# A minibinder on a phage capsid protein

A proline in a loop, flanked by tyrosine, methionine and phenylalanine, marks this site on the major capsid protein of a Bacteroidales phage. Here a 71-residue minibinder is varied against it, with each variant compared to the working design, the best so far. All structures and mutation effects come from computational prediction, and none is measured.

Target sequence: MPLAVAMLINKILFSTTKVTGATTLTGPYVGVAAKDVFSFSAEPTFKEFNSMKADVLATGVDGEHLCWIMTKAQKAIAEATPKDAGSGIMVCENDRIAGLPVFTTHYIGEGNIGLGDWRYQPMGLFGDISFVIDPYSQARKDAVDFVLNVNYGTTTLRKEAFKLGKVAAAGAGA

Starting binder: GFPFNYGGKKLIMPVPPFIDEKDAERAKKRFEKKMKDPEFKKLFEEFAKKANSQEGFVKAAKAYLPFFEQL

This is the structural model for those sequences.
Amino acid sequence: MPLAVAMLINKILFSTTKVTGATTLTGPYVGVAAKDVFSFSAEPTFKEFNSMKADVLATGVDGEHLCWIMTKAQKAIAEATPKDAGSGIMVCENDRIAGLPVFTTHYIGEGNIGLGDWRYQPMGLFGDISFVIDPYSQARKDAVDFVLNVNYGTTTLRKEAFKLGKVAAAGAGA
Amino acid sequence: GFPFNYGGKKLIMPVPPFIDEKDAERAKKRFEKKMKDPEFKKLFEEFAKKANSQEGFVKAAKAYLPFFEQL
Repeated sequence: MPLAVAMLINKILFSTTKVTGATTLTGPYVGVAAKDVFSFSAEPTFKEFNSMKADVLATGVDGEHLCWIMTKAQKAIAEATPKDAGSGIMVCENDRIAGLPVFTTHYIGEGNIGLGDWRYQPMGLFGDISFVIDPYSQARKDAVDFVLNVNYGTTTLRKEAFKLGKVAAAGAGA
Repeated sequence: GFPFNYGGKKLIMPVPPFIDEKDAERAKKRFEKKMKDPEFKKLFEEFAKKANSQEGFVKAAKAYLPFFEQL
């Protein structure tokens, strides 16, 4: 799959804002009402991660397929944040937080932490997408937009299987 | 997700975010192993027959929810 198509698909799936000009399709984190967003402190704690996990599990989704989505910078904060006083164990250990794997992408945006079971966001590409001829021109971007408007499908099958959280600004006290 | 061709369609299987080639290869091997189960294969084939357009994909994904819960 061409790199430009892969990048735009990732942007569609993980962004918290609708991607304009490519397709009408969105991922699970677009249009989340503020009241449904989980609030993390400026340095997210292990208790907060477990609370967000519990919110999703309470909907009836099993935890075997849940994973965290965040930026590399946000993961690095979790890797340096003590899980408790004195153990030397961090919130993120071995690429896991609260028993769930952590995956990173910049497309979710700084200060956003997603949780979800991605079995409930299927996607497909249809037909032949090899008609993009020149990888360095504006014609390539227009061809990618065309491919995703007619040859790409995705939908959120269970919105309750996904949760968006926001990290407080440093020094905000919230 | 990893690219997957079936019945003349390119599909991207919905696995945890698709970080590198190793994760994609593991997901592909897991999917290939599940395709040896005749019940799983039947569900996938029924889904794939209907997933032939953007609207068809969305309708089929909703109709075949149990398939996605087995991934």

## The helical face

What does F68Q do in the binder's fourth helix? It is predicted to weaken binding. Phe68 rests against the target's Pro122 and Leu157, whereas the variant cannot be placed reliably. A polar amide is probably a poor substitute for a ring on this greasy patch.

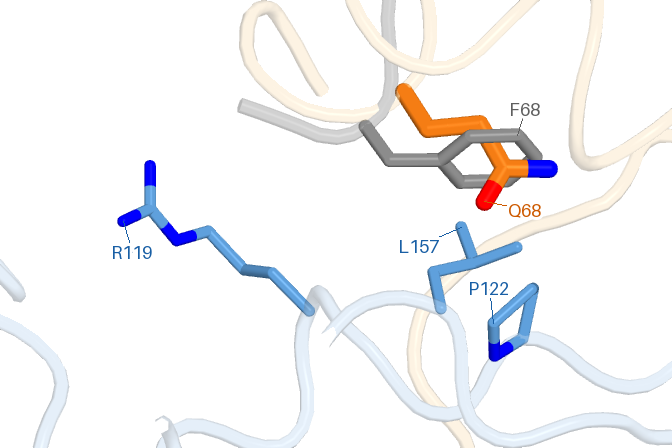
F68Q near target Arg119, Pro122 and Leu157, with the old side chain gray, the new one orange and the target blue. Throughout, dashed lines are the polar contacts of just the one model drawn; the text follows the consensus of the predictions, so the two can differ.

How does A61W fare in the third helix? It ranks worse. Ala61 only grazes the target's Pro122, Thr155 and Leu157, and tryptophan leaves the binding mode uncertain. The gap may be too shallow for more bulk.

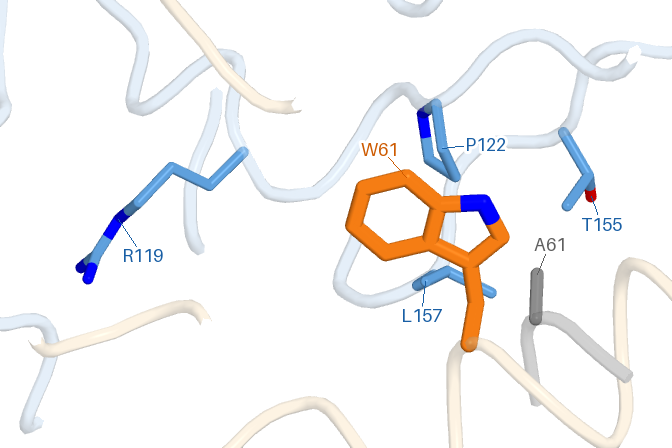
A61W beside target Arg119, Pro122, Thr155 and Leu157.

What about F57Y+F68L+L71I? The trio is expected to hurt. Phe57 lies across the target's Pro122, Met123, Gly124, Phe126, Gly153 and Thr154, while the terminal Leu71 meets Arg119. These changes and the loss of Phe68's ring look conservative, yet no dependable complex emerges, and the cause cannot be narrowed to one.

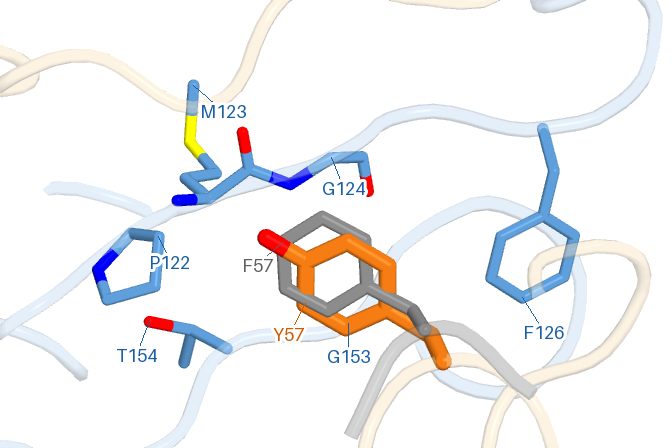
F57Y among target Pro122, Met123, Gly124, Phe126, Gly153 and Thr154.

And S53R+A61T? This pair is predicted to be damaging. Ser53, in a binder loop, just brushes the target's Phe126. Both mutations enlarge small residues near the target, so crowding is plausible, though the variant's placement is too uncertain to show it.

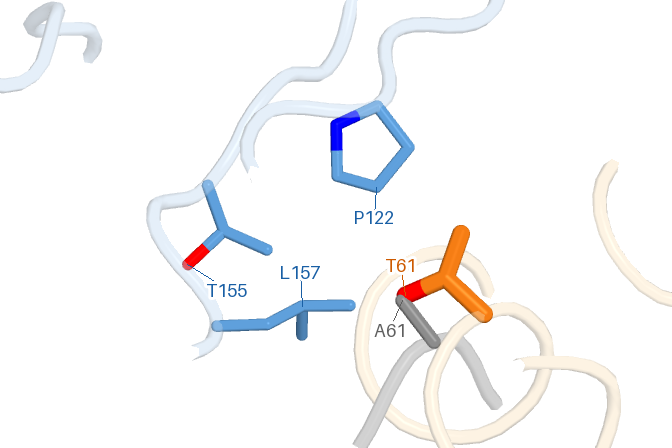
A61T beside target Pro122, Thr155 and Leu157.

What happens with L65W in the fourth helix? It is predicted to be tolerated, with essentially no change. Tryptophan keeps leucine's contacts with the target's Tyr120 and Leu157, reaches Pro122 and hydrogen-bonds to the Arg119 backbone. Losses elsewhere may offset this, including the backbone bond from binder Lys10 to target Leu125. Leu65 stays.

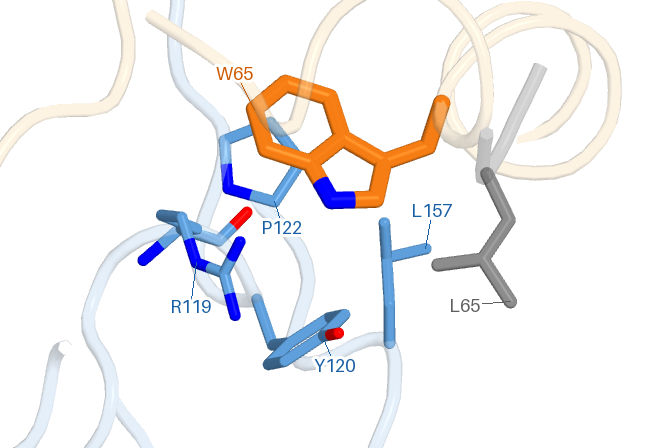
L65W with target Arg119, Tyr120, Pro122 and Leu157.

## The second strand, loops and third helix

How does I12P+F18L compare? It ranks worse, with no settled position on the target. Ile12, in the binder's second strand, touches the target's Met1, Met123 and Leu125, while loop residue Phe18 has no consistent partner. Proline lacks a backbone NH and could disrupt the strand, but its effect is not isolated.

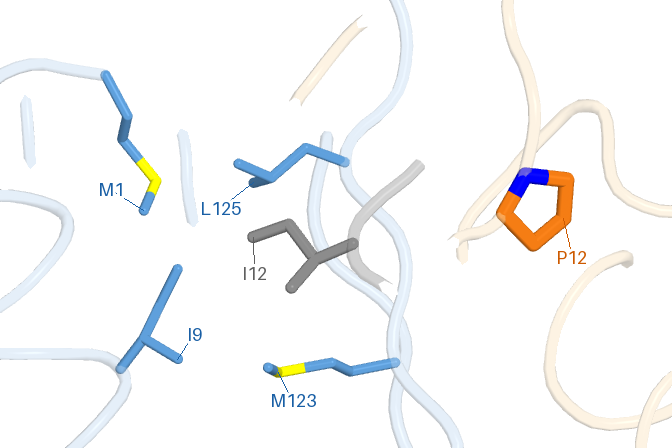
I12P, overlaid on the earlier design's pose, near target Met1, Ile9, Met123 and Leu125.

What comes of I12L+F18L+A51G? Binding is predicted to weaken, and the docking is again uncertain. Leucine keeps position 12 hydrophobic, while glycine may loosen the loop where Ala51 skims the target's Phe126. F18L is shared with the previous variant, which makes it a suspect without proving anything.

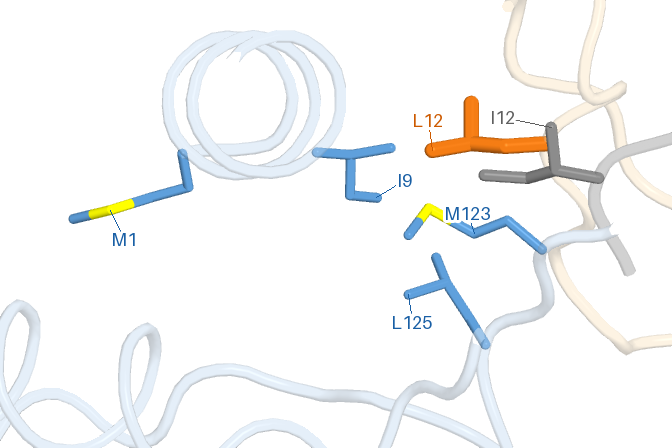
I12L near target Met1, Ile9, Met123 and Leu125.

What does the third helix make of F57W+A61L? The combination is expected to hurt, and it yields no trustworthy complex. These positions sit a turn apart, both facing the target's Pro122, and enlarging them together may hold the helix off the surface.

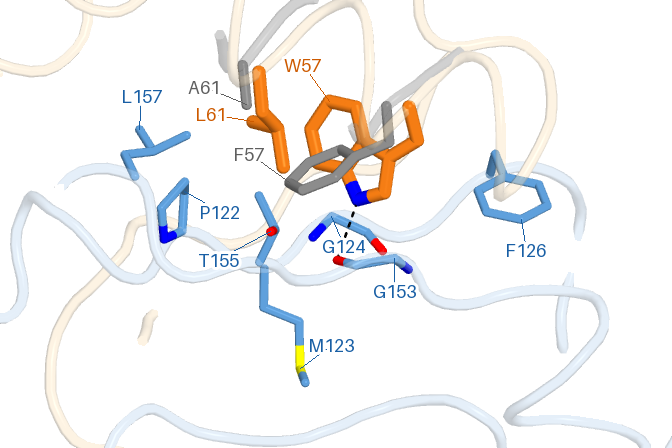
F57W+A61L with target Pro122, Met123, Gly124, Phe126, Gly153, Thr155 and Leu157.

## The strands beside Leu125

What follows from P3L+K9N, in the binder's first and second strands? The pair is predicted to strengthen binding greatly and becomes the working design. Pro3 had no stable contact, but Leu3 reaches the target's Met1. Lys9 only grazed Leu125, whereas Asn9 lies against Phe126 and hydrogen-bonds to the Gly127 backbone.

Binder Ile12 also gains a backbone bond to target Met123, although some contacts elsewhere disappear. Longer strand pairing is a plausible explanation, with the credit shared between the mutations.

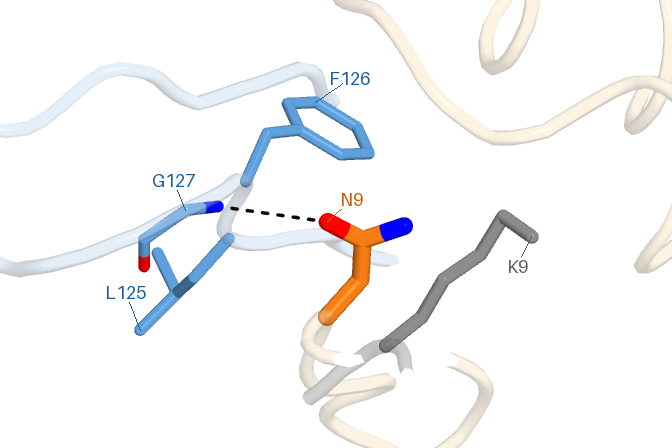
K9N beside target Leu125, Phe126 and Gly127.

Where does N9Q+V15Q+F18E land? It ranks far worse, and its binding mode is unresolved. Glutamine's extra length could spoil Asn9's bond to the target's Gly127. The other mutations make the binder loop more polar, including at Val15, which here touches the target's Trp118 and Arg119.

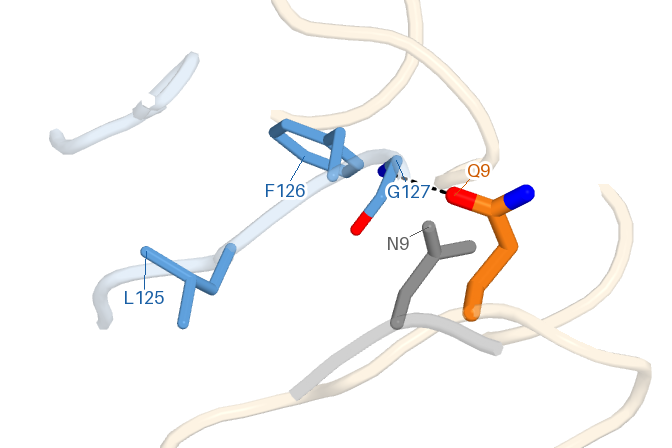
N9Q beside target Leu125, Phe126 and Gly127.

And K10L on its own? It is predicted to be very damaging. The backbone bond to the target's Leu125 survives, but lysine's packing against that residue goes. Binder Asn9 also loses its bond to Gly127, and binder Pro14 leaves Leu13 and Trp118. Lysine's long, flexible chain may seat this strand in a way branched leucine cannot.

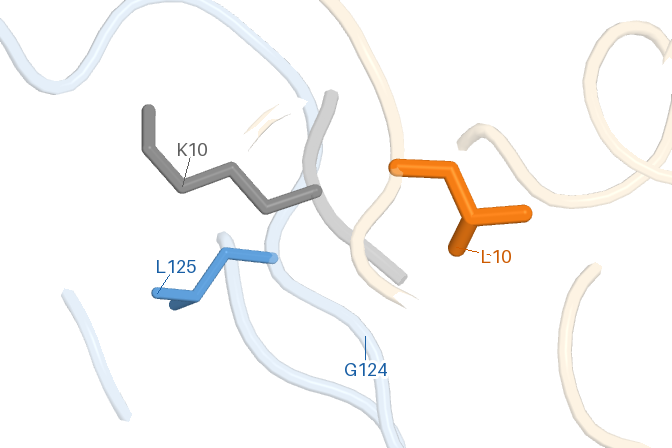
K10L next to target Gly124 and Leu125.

## The proline-rich loop and its neighbors

How does P17I+Q54V+F68Y turn out? It is expected to hurt badly, with no reliable placement. Binder Pro17 nestles among the target's Phe14, Cys67, Ile69, Phe103 and Trp118. Gln54 hydrogen-bonds to the Tyr152 backbone, which valine's side chain cannot do, and tyrosine brings a hydroxyl to Phe68's nonpolar patch. Any of these could matter.

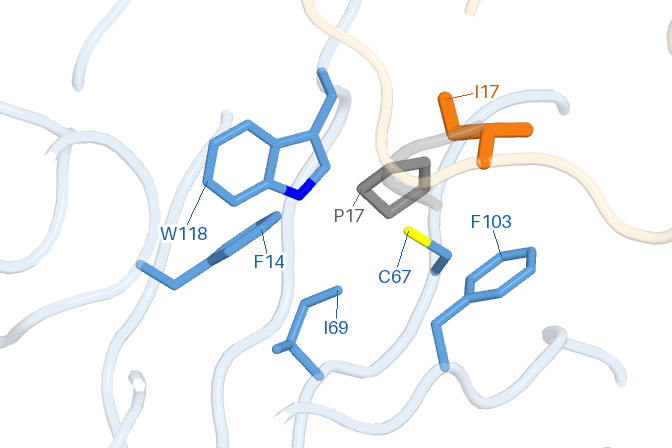
P17I among target Phe14, Cys67, Ile69, Phe103 and Trp118.

What about I12L+N52S+E69D? This set is predicted to be advantageous and is carried forward. Asp69, in the fourth helix, keeps glutamate's hydrogen bonds to the target's Arg119 and Tyr120 and adds a salt bridge to Arg158. Leu12 retains the backbone bond and packing with Met123 but leaves Ile9 and Leu125. Ser52, like the asparagine before it, only skims Phe126.

The salt bridge is an appealing explanation, though untested alone. I12L also appeared in a lower-ranked variant, a reminder that a combination's result need not apply to each member.

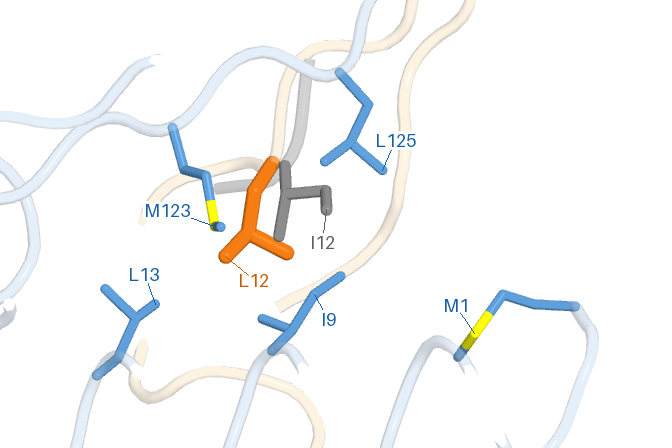
I12L with target Met1, Ile9, Leu13, Met123 and Leu125.

What is the effect of L12H+V15I? It is predicted to weaken binding. His12 preserves the interactions with the target's Met123 and adds Ile9, while Ile15 brushes Trp118, where valine now has no lasting contact. However, binder Pro17 loses the target's Leu13 and Phe14. A displaced loop or a polar ring in hydrophobic surroundings could be responsible.

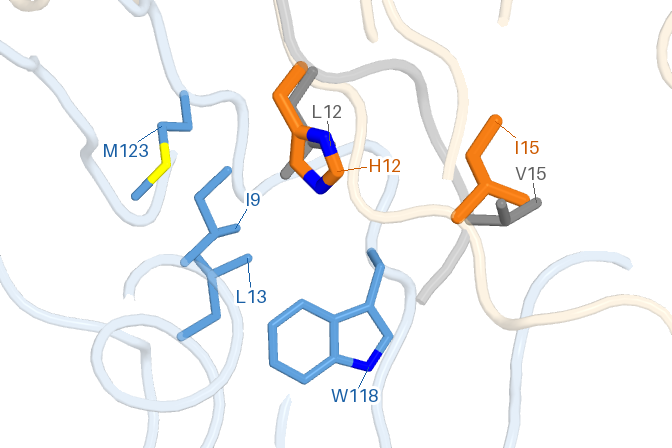
L12H+V15I near target Ile9, Leu13, Trp118 and Met123.

How does F18D+F57M do? It ranks much worse and cannot be docked with confidence. In the working design, Phe18 touches the target's Ala6 and Ile9, an unpromising spot for a charge. Methionine, meanwhile, may not match Phe57's flat cover over Gly124 and Gly153.

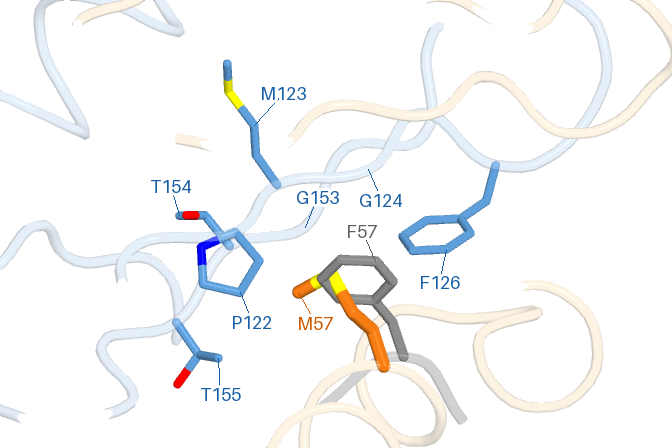
F57M among target Pro122, Met123, Gly124, Phe126, Gly153, Thr154 and Thr155.

## Facing Leu157 and Trp118

What does K62R change in the third helix? The ranking stays about level, so Lys62 remains. Both side chains lean on the target's Leu157, and arginine adds a hydrogen bond to Thr155. That bond may gain little over bonding with water.

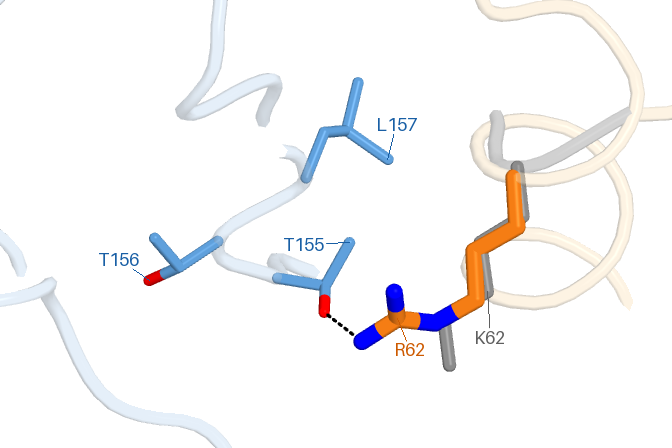
K62R beside target Thr155, Thr156 and Leu157.

And V15P in the loop? It is predicted to strengthen binding and joins the working design. Neither residue holds a steady contact with the target. Elsewhere, binder Leu3 gains the target's Ile9, while Pro17 loses Trp118 and Phe57 loses Thr154, so contacts offer little explanation. An unbroken proline run from positions 14 to 17 may stiffen the loop in a useful shape.

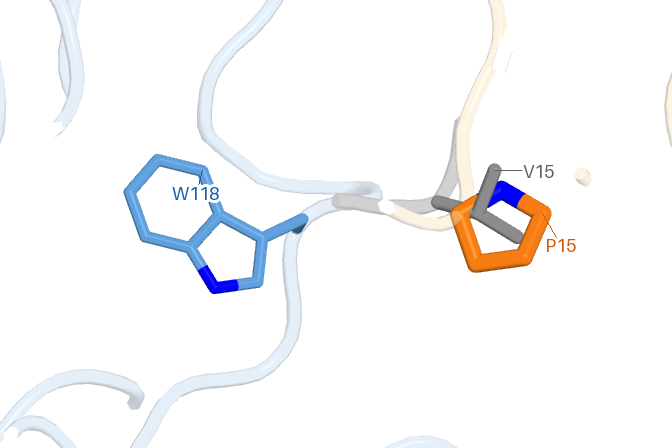
V15P near target Trp118.

What does A61L do by itself? It is predicted to weaken binding sharply. Leucine presses on the target's Pro122 and Leu157, which alanine only grazed, but binder Phe57 loses Pro122 and Gln54 loses its packing with Tyr152. The larger residue seems to displace its neighbors, consistent with the lower rank of every variant that enlarges position 61.

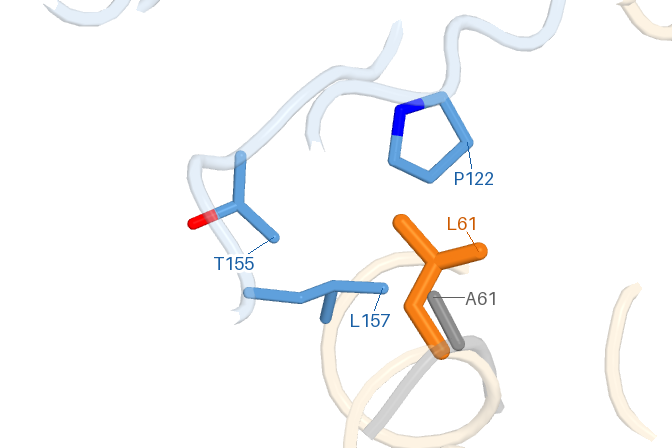
A61L beside target Pro122, Thr155 and Leu157.

## The whole interface

The best design carries P3L+K9N+I12L+V15P+N52S+E69D. It ranks far better than the start, and its predicted interface is confident.

Final binder: GFLFNYGGNKLLMPPPPFIDEKDAERAKKRFEKKMKDPEFKKLFEEFAKKASSQEGFVKAAKAYLPFFDQL

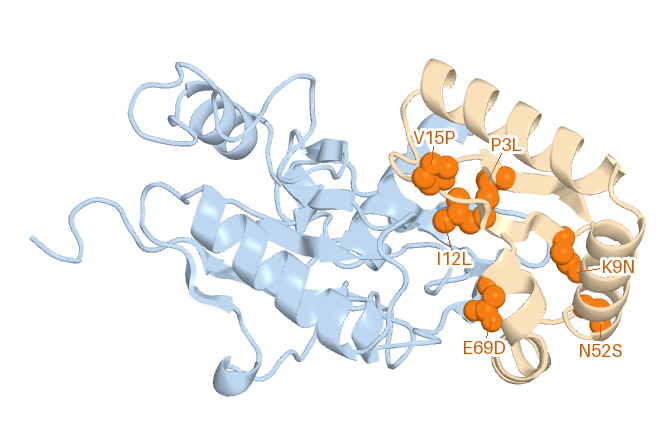
The final complex, with the target pale blue, the binder pale orange and side chains that differ from the start as orange spheres.

The predictions favor a binder strand whose Lys10 and Leu12 pair through their backbones with the target's Leu125 and Met123, supported by Leu3 and Asn9. They favor a proline-rich loop, with binder Pro16 against the target's Cys67, Ile69, Phe103 and Trp118, followed by hydrophobic Phe18 and Ile19 along the target's first helix.

On the binder's helices, they favor Phe57 and Phe68 around the target's Pro122, with a small alanine at position 61 between them. Gln54 supplies a hydrogen bond to target Tyr152, and Asp69 an acidic partner for target Arg158. Positions 62 and 65 are more forgiving, accepting arginine and tryptophan respectively without predicted gain.

The clearest changes to avoid are bulk at position 61, leucine at position 10 and a polar residue such as glutamine at position 68. Replacing Phe57 or putting a charge at position 18 also looks unfavorable, though that evidence comes only from combined mutations.